# Substitutions in a minibinder against a Vibrio TfoX/Sxy protein

The target is a TfoX/Sxy family DNA transformation protein from Vibrio.

Target sequence: MNAIELINSIQSFDFIDNINVKSMFGGKRIFANGVPFCQFYDGKLYFRASAVNVPQLTAQGFEQLVTYKNQSPVKHNYFVVQNAEVNDHEQLYLRLASSLDEALKEKSDTKINQRIKDLPNLRVQVERSLSKVGITSVSELRKQGPIEAFIKLKQDNANVSLELLYSLSAALKGIHKSVLSSQDKHLLRVSLEMEA

Starting binder sequence: DYLRIKAKLYFLLGKAKAMNQDNPAVEKDFEQFTDDMIEFYREIKRNPGAFTTDEIIEKFEEIFNKFKKAYEEKKAQ

Every structure and outcome here is computed, and none comes from a measurement.

## 1. K6I

Binder K6, in helix 1, forms salt bridges with target D14 and E195 and rests against target M194. Replacing it with isoleucine is predicted to be damaging, so the starting design remains the baseline.

The variant cannot be placed reliably on the target. Isoleucine is shorter than lysine and uncharged, so the likely cost is the loss of a positive partner for the target's acidic side chains.

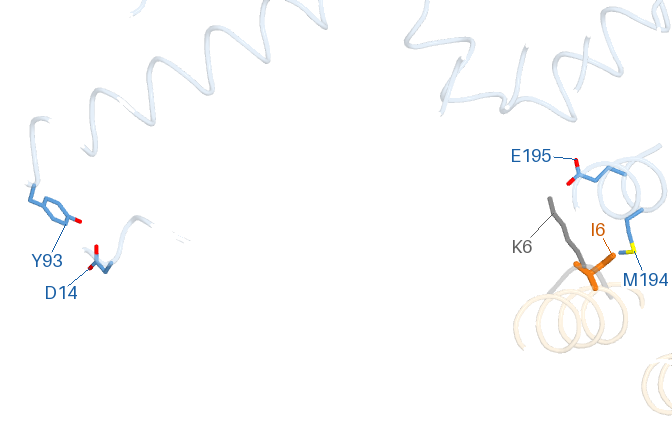
K6I with the old side chain in gray, the new one in orange, and target D14, Y93, M194 and E195 in blue. Here and below, any dashes link polar atoms that lie close in one sampled model; the description keeps to bonds found in a majority of the models.

## 2. K8G and T34S

Binder K8, in helix 1, only grazes target H89, while T34, in helix 2, sits against target H186 and V190. The pair of substitutions underperforms in silico and is dropped.

No dependable complex emerges. Glycine may loosen the helix, and serine lacks the methyl group that threonine can offer to V190, but the two effects cannot be separated.

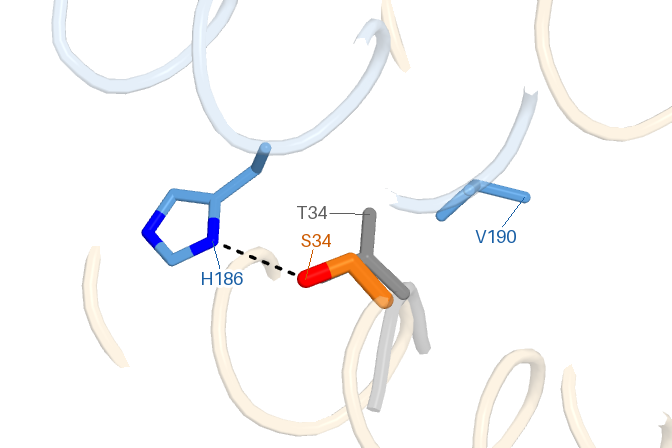
T34S beside target H186 and V190.

## 3. T34Y and K45N

Both substitutions fall in binder helix 2. T34 contacts target H186 and V190, and K45 holds target E193 through a salt bridge and a hydrogen bond to its backbone. The combination is predicted to be damaging, and the baseline stays.

The modelled arrangement is too uncertain to show new contacts. Tyrosine may be too large for the threonine's space, while the short, neutral asparagine cannot form a salt bridge. Either could be responsible.

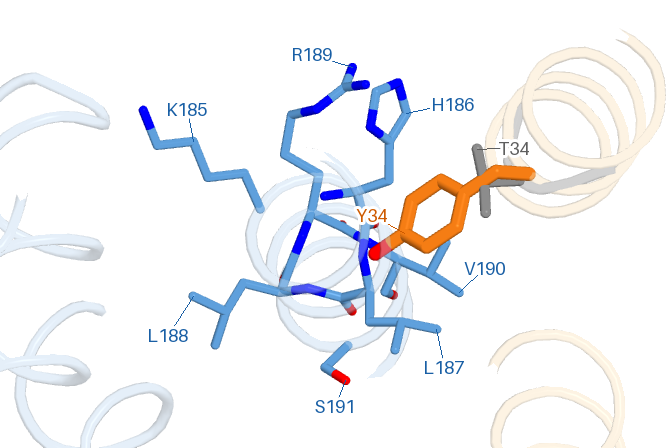
T34Y overlaid on the baseline pose, with target residues K185 to S191.

## 4. T34E and K45W

This variant puts glutamate at binder T34, opposite target H186 and V190, and tryptophan at binder K45, the partner of target E193. It underperforms the baseline in silico, and neither substitution is kept.

Its position on the target is unresolved. Plausibly, a charge is unwelcome beside the nonpolar V190, or E193 misses its lysine, or both.

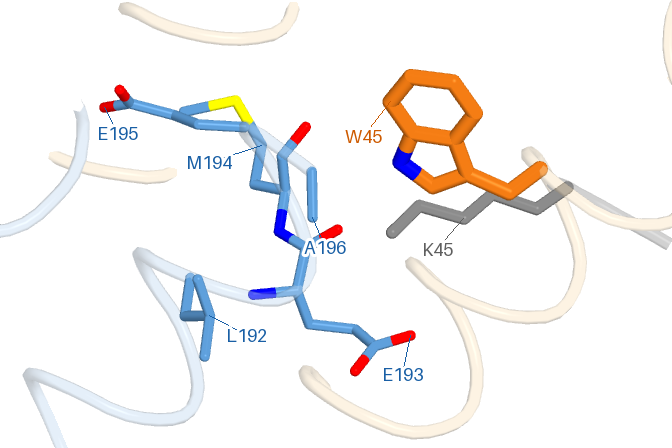
K45W overlaid on the baseline pose, with target residues L192 to A196.

## 5. F11Y and F30L

Binder F11, in helix 1, lies against target S9 and H89, and F30, in helix 2, covers target Q183 and L187. Changing both is predicted to be damaging, so the phenylalanines stay.

The prediction settles on no clear binding mode. Tyrosine adds a hydroxyl that needs water or a hydrogen-bond partner, and leucine offers less surface than a flat ring. Either might disturb the fit.

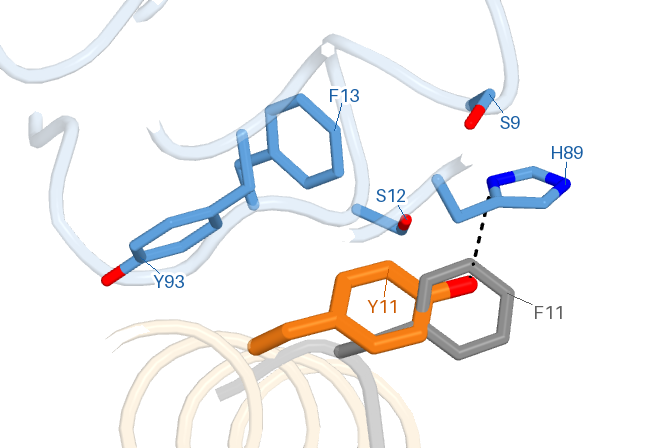
F11Y among target S9, S12, F13, H89 and Y93.

## 6. L3P and K17A

In binder helix 1, L3 touches target L94, and K17 lies along target Q183 and L187. The variant outperforms the starting design in silico and becomes the baseline, carrying both substitutions forward.

Binder P3 has no persistent target contact, A17 only brushes Q183 and L187, and K6 loses its salt bridge to target D14. These losses do not explain the gain. Proline is often accommodated in the first turn of a helix and might help set the shape of the binder's N-terminus, but this variant alone cannot assign the credit.

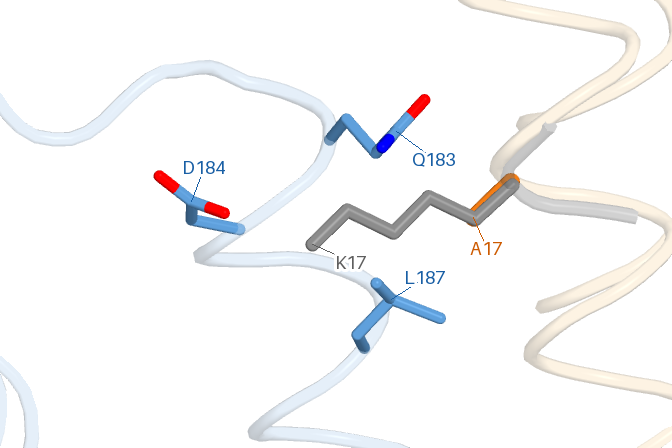
K17A near target Q183, D184 and L187.

## 7. F11W

In the new baseline, binder F11 in helix 1 has no lasting contact with the target. Enlarging it to tryptophan is predicted to be damaging, and the substitution is discarded.

W11 makes no lasting contact either, yet the binder shifts. Its L13 gains contact with target M194, F30 reaches target H186, and A17 forms a backbone hydrogen bond with target Q183. Meanwhile, binder K6, L9 and Y10 lose their packing against target M194, V190 and S191, respectively. The larger ring seems to act indirectly, by changing how the helices sit.

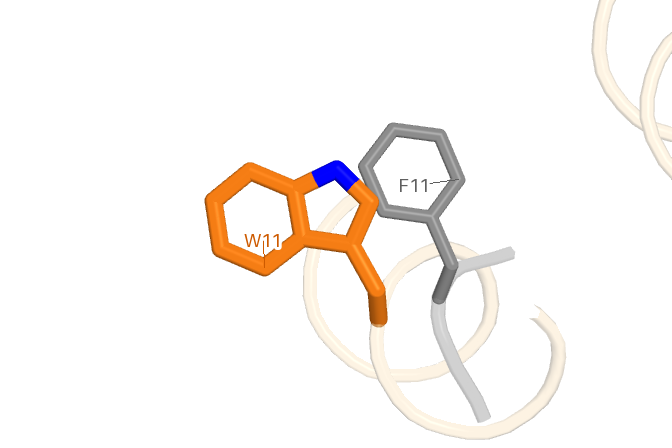
F11W, with no target residue near enough to be drawn.

## 8. Y2R

Binder Y2, at the start of helix 1, forms a hydrogen bond with target E195. With arginine there, the design underperforms by a wide margin in silico, so tyrosine is retained.

The variant has no trustworthy placement on the target. Arginine might look like a natural partner for glutamate, but the result suggests that the ring's shape and the position of its hydroxyl matter more here than opposite charge.

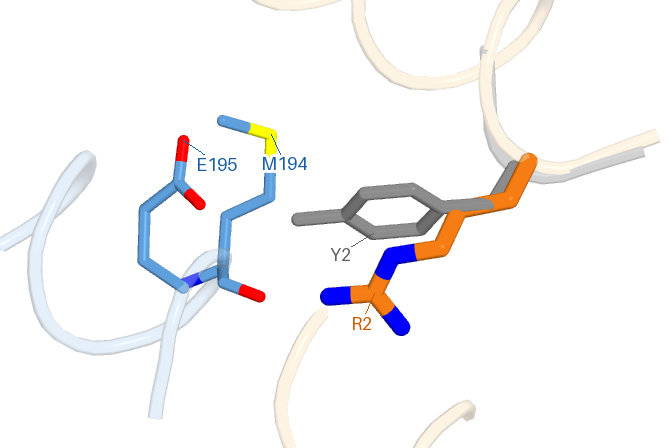
Y2R overlaid on the baseline pose, with target M194 and E195.

## 9. F30Y

This substitution adds a hydroxyl to binder F30, the helix 2 ring that rests on target Q183 and L187. It is predicted to be severely damaging and is not adopted.

No well-defined complex is obtained. The hydroxyl probably crowds its neighbors or becomes buried without a partner, either of which can make a conservative substitution costly.

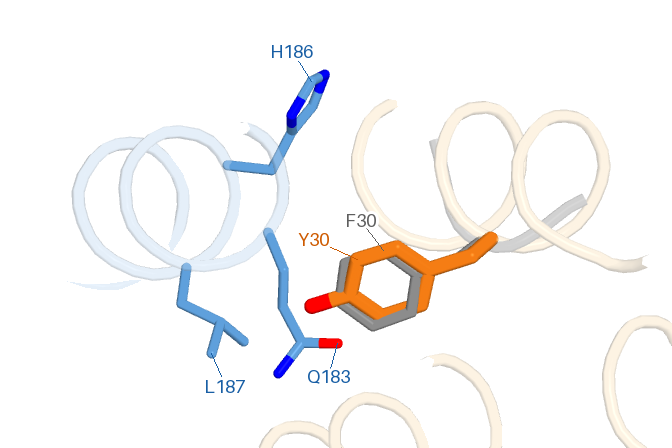
F30Y overlaid on the baseline pose, with target Q183, H186 and L187.

## 10. Y41L

Binder Y41, in helix 2, leans on target E193 and M194. Leucine at this position is predicted to be strongly advantageous, and it joins P3 and A17 in the baseline.

L41 touches the same two residues, while binder K6 and Y10 lose their packing against target M194. No new contact accounts for so large a gain. One reading is that a compact, nonpolar side chain fits the methionine and the carbon stem of the glutamate better than a long ring with a polar tip.

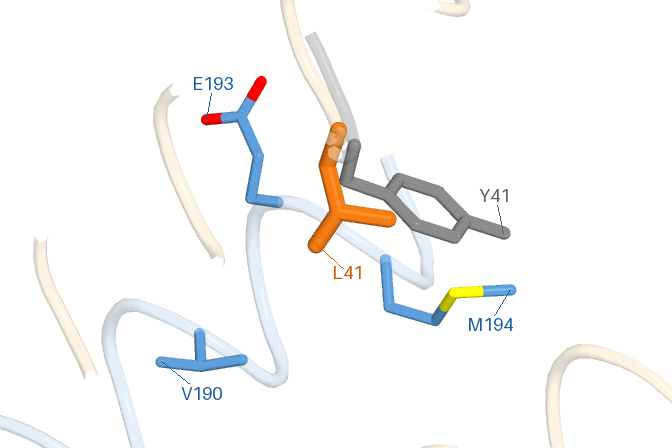
Y41L facing target V190, E193 and M194.

## 11. A70K

Binder A70 lies in helix 3 and makes no consistent contact with the target. Lysine is predicted to be tolerated, with no clear benefit, so the baseline keeps alanine.

K70 also stays out of the interface, which probably explains the neutral result. Elsewhere, binder I5 gains packing against target M194 and binder E31 a hydrogen bond to target S182, without changing the outcome.

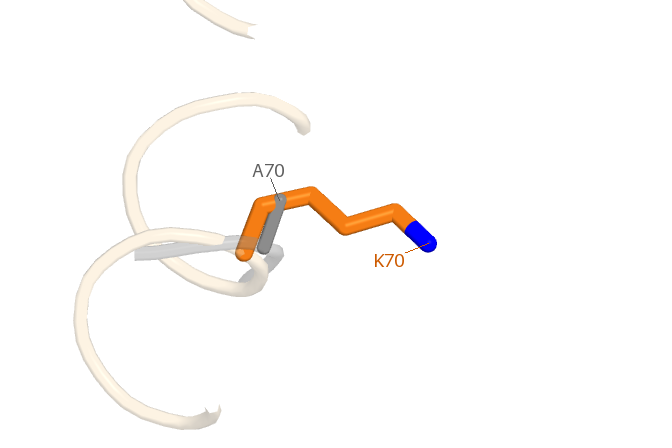
A70K, with no target residue within drawing range.

## 12. I38V

Binder I38, in helix 2, nestles among target R189, V190 and E193. The valine variant performs about as well as the baseline in silico and is not carried forward.

V38 keeps those partners, while binder F30 gains contact with target H186 and binder T34 a hydrogen bond to target R189. A branched nonpolar side chain appears sufficient, with or without isoleucine's extra carbon.

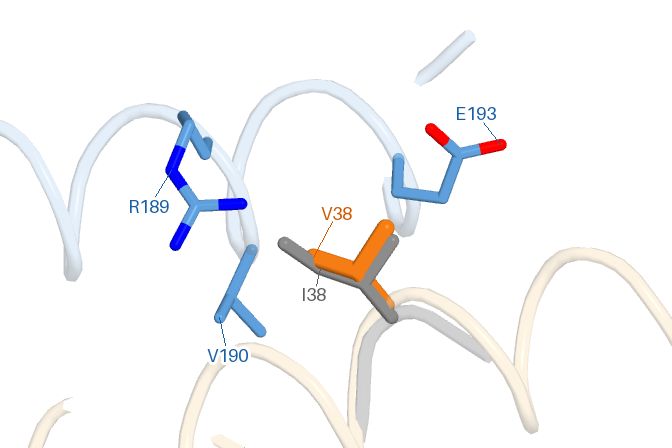
I38V among target R189, V190 and E193.

## 13. L13Y and K45L

Binder L13, in helix 1, meets target L187 and V190, while K45, in helix 2, binds both the side chain and backbone of target E193. Together the substitutions are predicted to be highly damaging, and both are dropped.

The new contacts cannot be determined. Tyrosine may overfill a nonpolar site, and leucine cannot reproduce lysine's polar bonds. Each variant lacking K45 has underperformed, but always with a second substitution present.

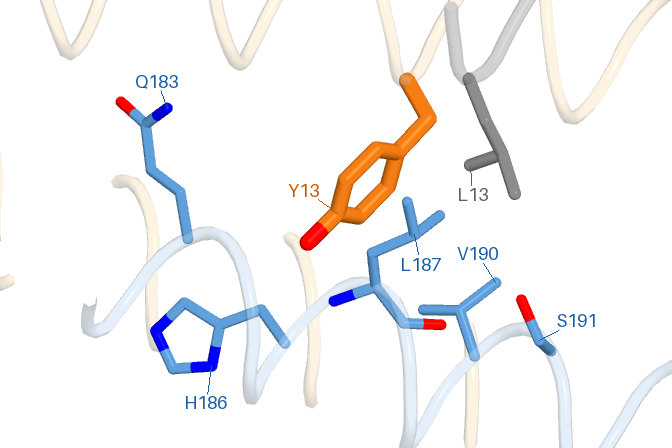
L13Y with target Q183, H186, L187, V190 and S191.

## 14. I5L and E31Q

Binder I5, in helix 1, lightly touches target M194, and E31, in helix 2, rests against target H186. The pair is predicted to be tolerated without improving on the baseline, which is unchanged.

L5 and Q31 preserve these contacts, suggesting that position 31 does not need a negative charge. Binder Y2 loses its hydrogen bond to target E195 at no apparent net cost, so that bond alone probably does not explain the Y2R result.

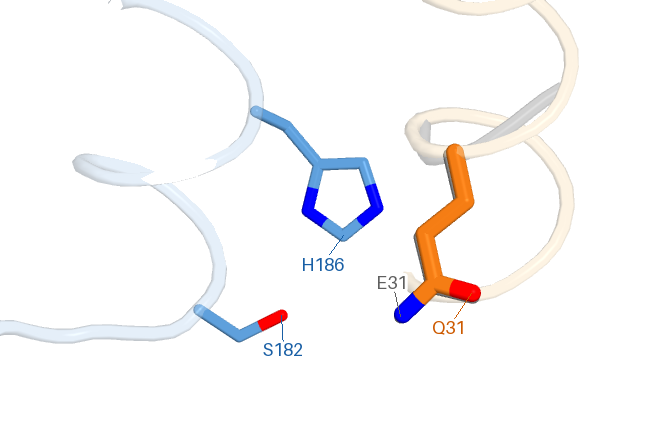
E31Q beside target S182 and H186.

## 15. F30S and I38V

Two side chains in binder helix 2 shrink: F30, which covers target Q183 and L187, and I38, which contacts target R189, V190 and E193. The variant greatly underperforms in silico and is set aside.

V38 retains its contacts, but S30 only skims target H186. Binder T34 loses target V190, and binder N20 trades its hydrogen bond to target Q183 for packing. Binder K6 and Y10 gain contact with target M194 and L187, respectively. Since I38V alone is tolerated, the missing ring is the likely cause.

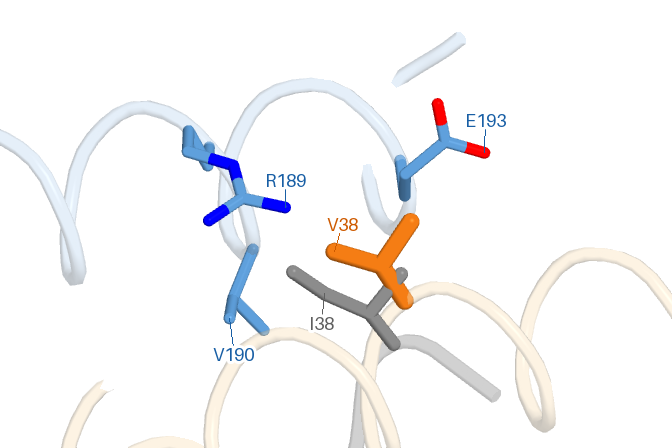
I38V in the double variant, with target R189, V190 and E193.

## 16. F30D

Here aspartate replaces binder F30, the helix 2 ring against target Q183 and L187. The predicted effect is severely damaging, and the baseline stands.

D30 contacts target H186 instead. Binder K6 and N20 gain packing against target M194 and Q183, respectively, and binder E27 gains a hydrogen bond to H186, while binder Y2 loses one to the backbone of M194. A small, charged group is a poor cover for leucine. Along with the leucine, tyrosine and serine variants, this suggests that the site favors a large, wholly nonpolar ring.

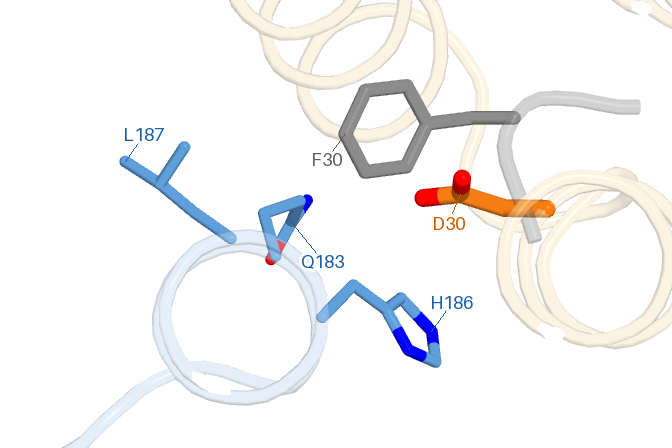
F30D near target Q183, H186 and L187.

## 17. A17K

Binder A17, in helix 1, makes only glancing contact with target Q183 and L187, and this substitution restores the original lysine. It is predicted to be tolerated, roughly matching the baseline, so alanine stays.

K17 again lies along both residues, but that contact seems to add little. This points to L3P as the likelier source of the gain in variant 6, although the comparison now includes Y41L.

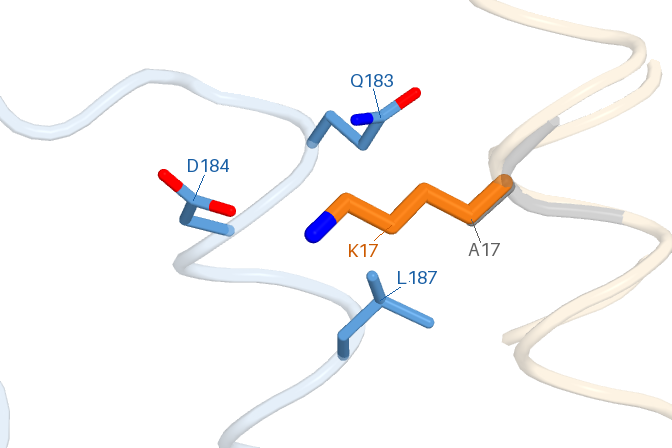
A17K near target Q183, D184 and L187.

## The final design and what the target favors

The best design is variant 10, which carries L3P, K17A and Y41L and far outperforms the starting binder in silico.

Final binder sequence: DYPRIKAKLYFLLGKAAAMNQDNPAVEKDFEQFTDDMIEFLREIKRNPGAFTTDEIIEKFEEIFNKFKKAYEEKKAQ

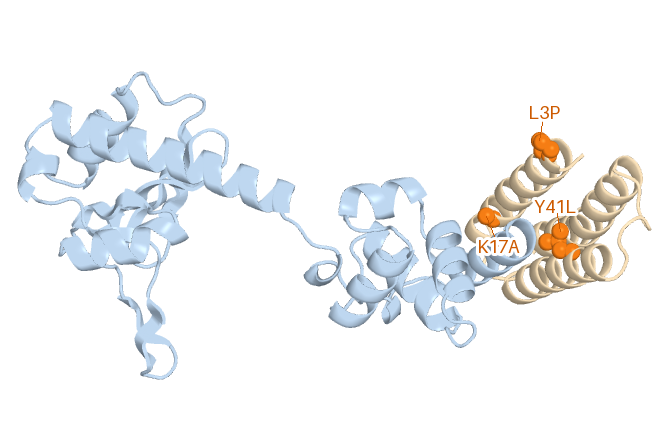
The final complex, with the target in pale blue, the binder in pale orange, and side chains that differ from the start as orange spheres.

In this confidently predicted complex, binder helices 1 and 2 grip the target's C-terminal helix from S182 to E195. The predictions favor a largely nonpolar center, with binder L9, L13, F30, T34, M37, I38 and L41 covering target L187, V190 and M194. The clearest preferences are phenylalanine at binder position 30 and leucine over tyrosine at 41, while 38 accepts isoleucine or valine.

Polar contacts surround that center. Binder Y2, K6 and Y10 engage target E195, binder R42 and K45 pair with target E193, and binder D35 pairs with target R189. Binder N20 and E27 form hydrogen bonds with target Q183 and S182, respectively. Single substitutions support keeping the binder's tyrosine at 2 and lysine at 6, whereas support for P3, L13, T34 and K45 rests on paired changes. Binder positions 5, 17, 31 and 70 tolerate the alternatives tried.

The predictions disfavor shrinking binder F30 or making it more polar, and enlarging F11 to tryptophan. Less certainly, they also disfavor bulky rings at 13 and 34, and removing the positive charge that position 45 presents to target E193.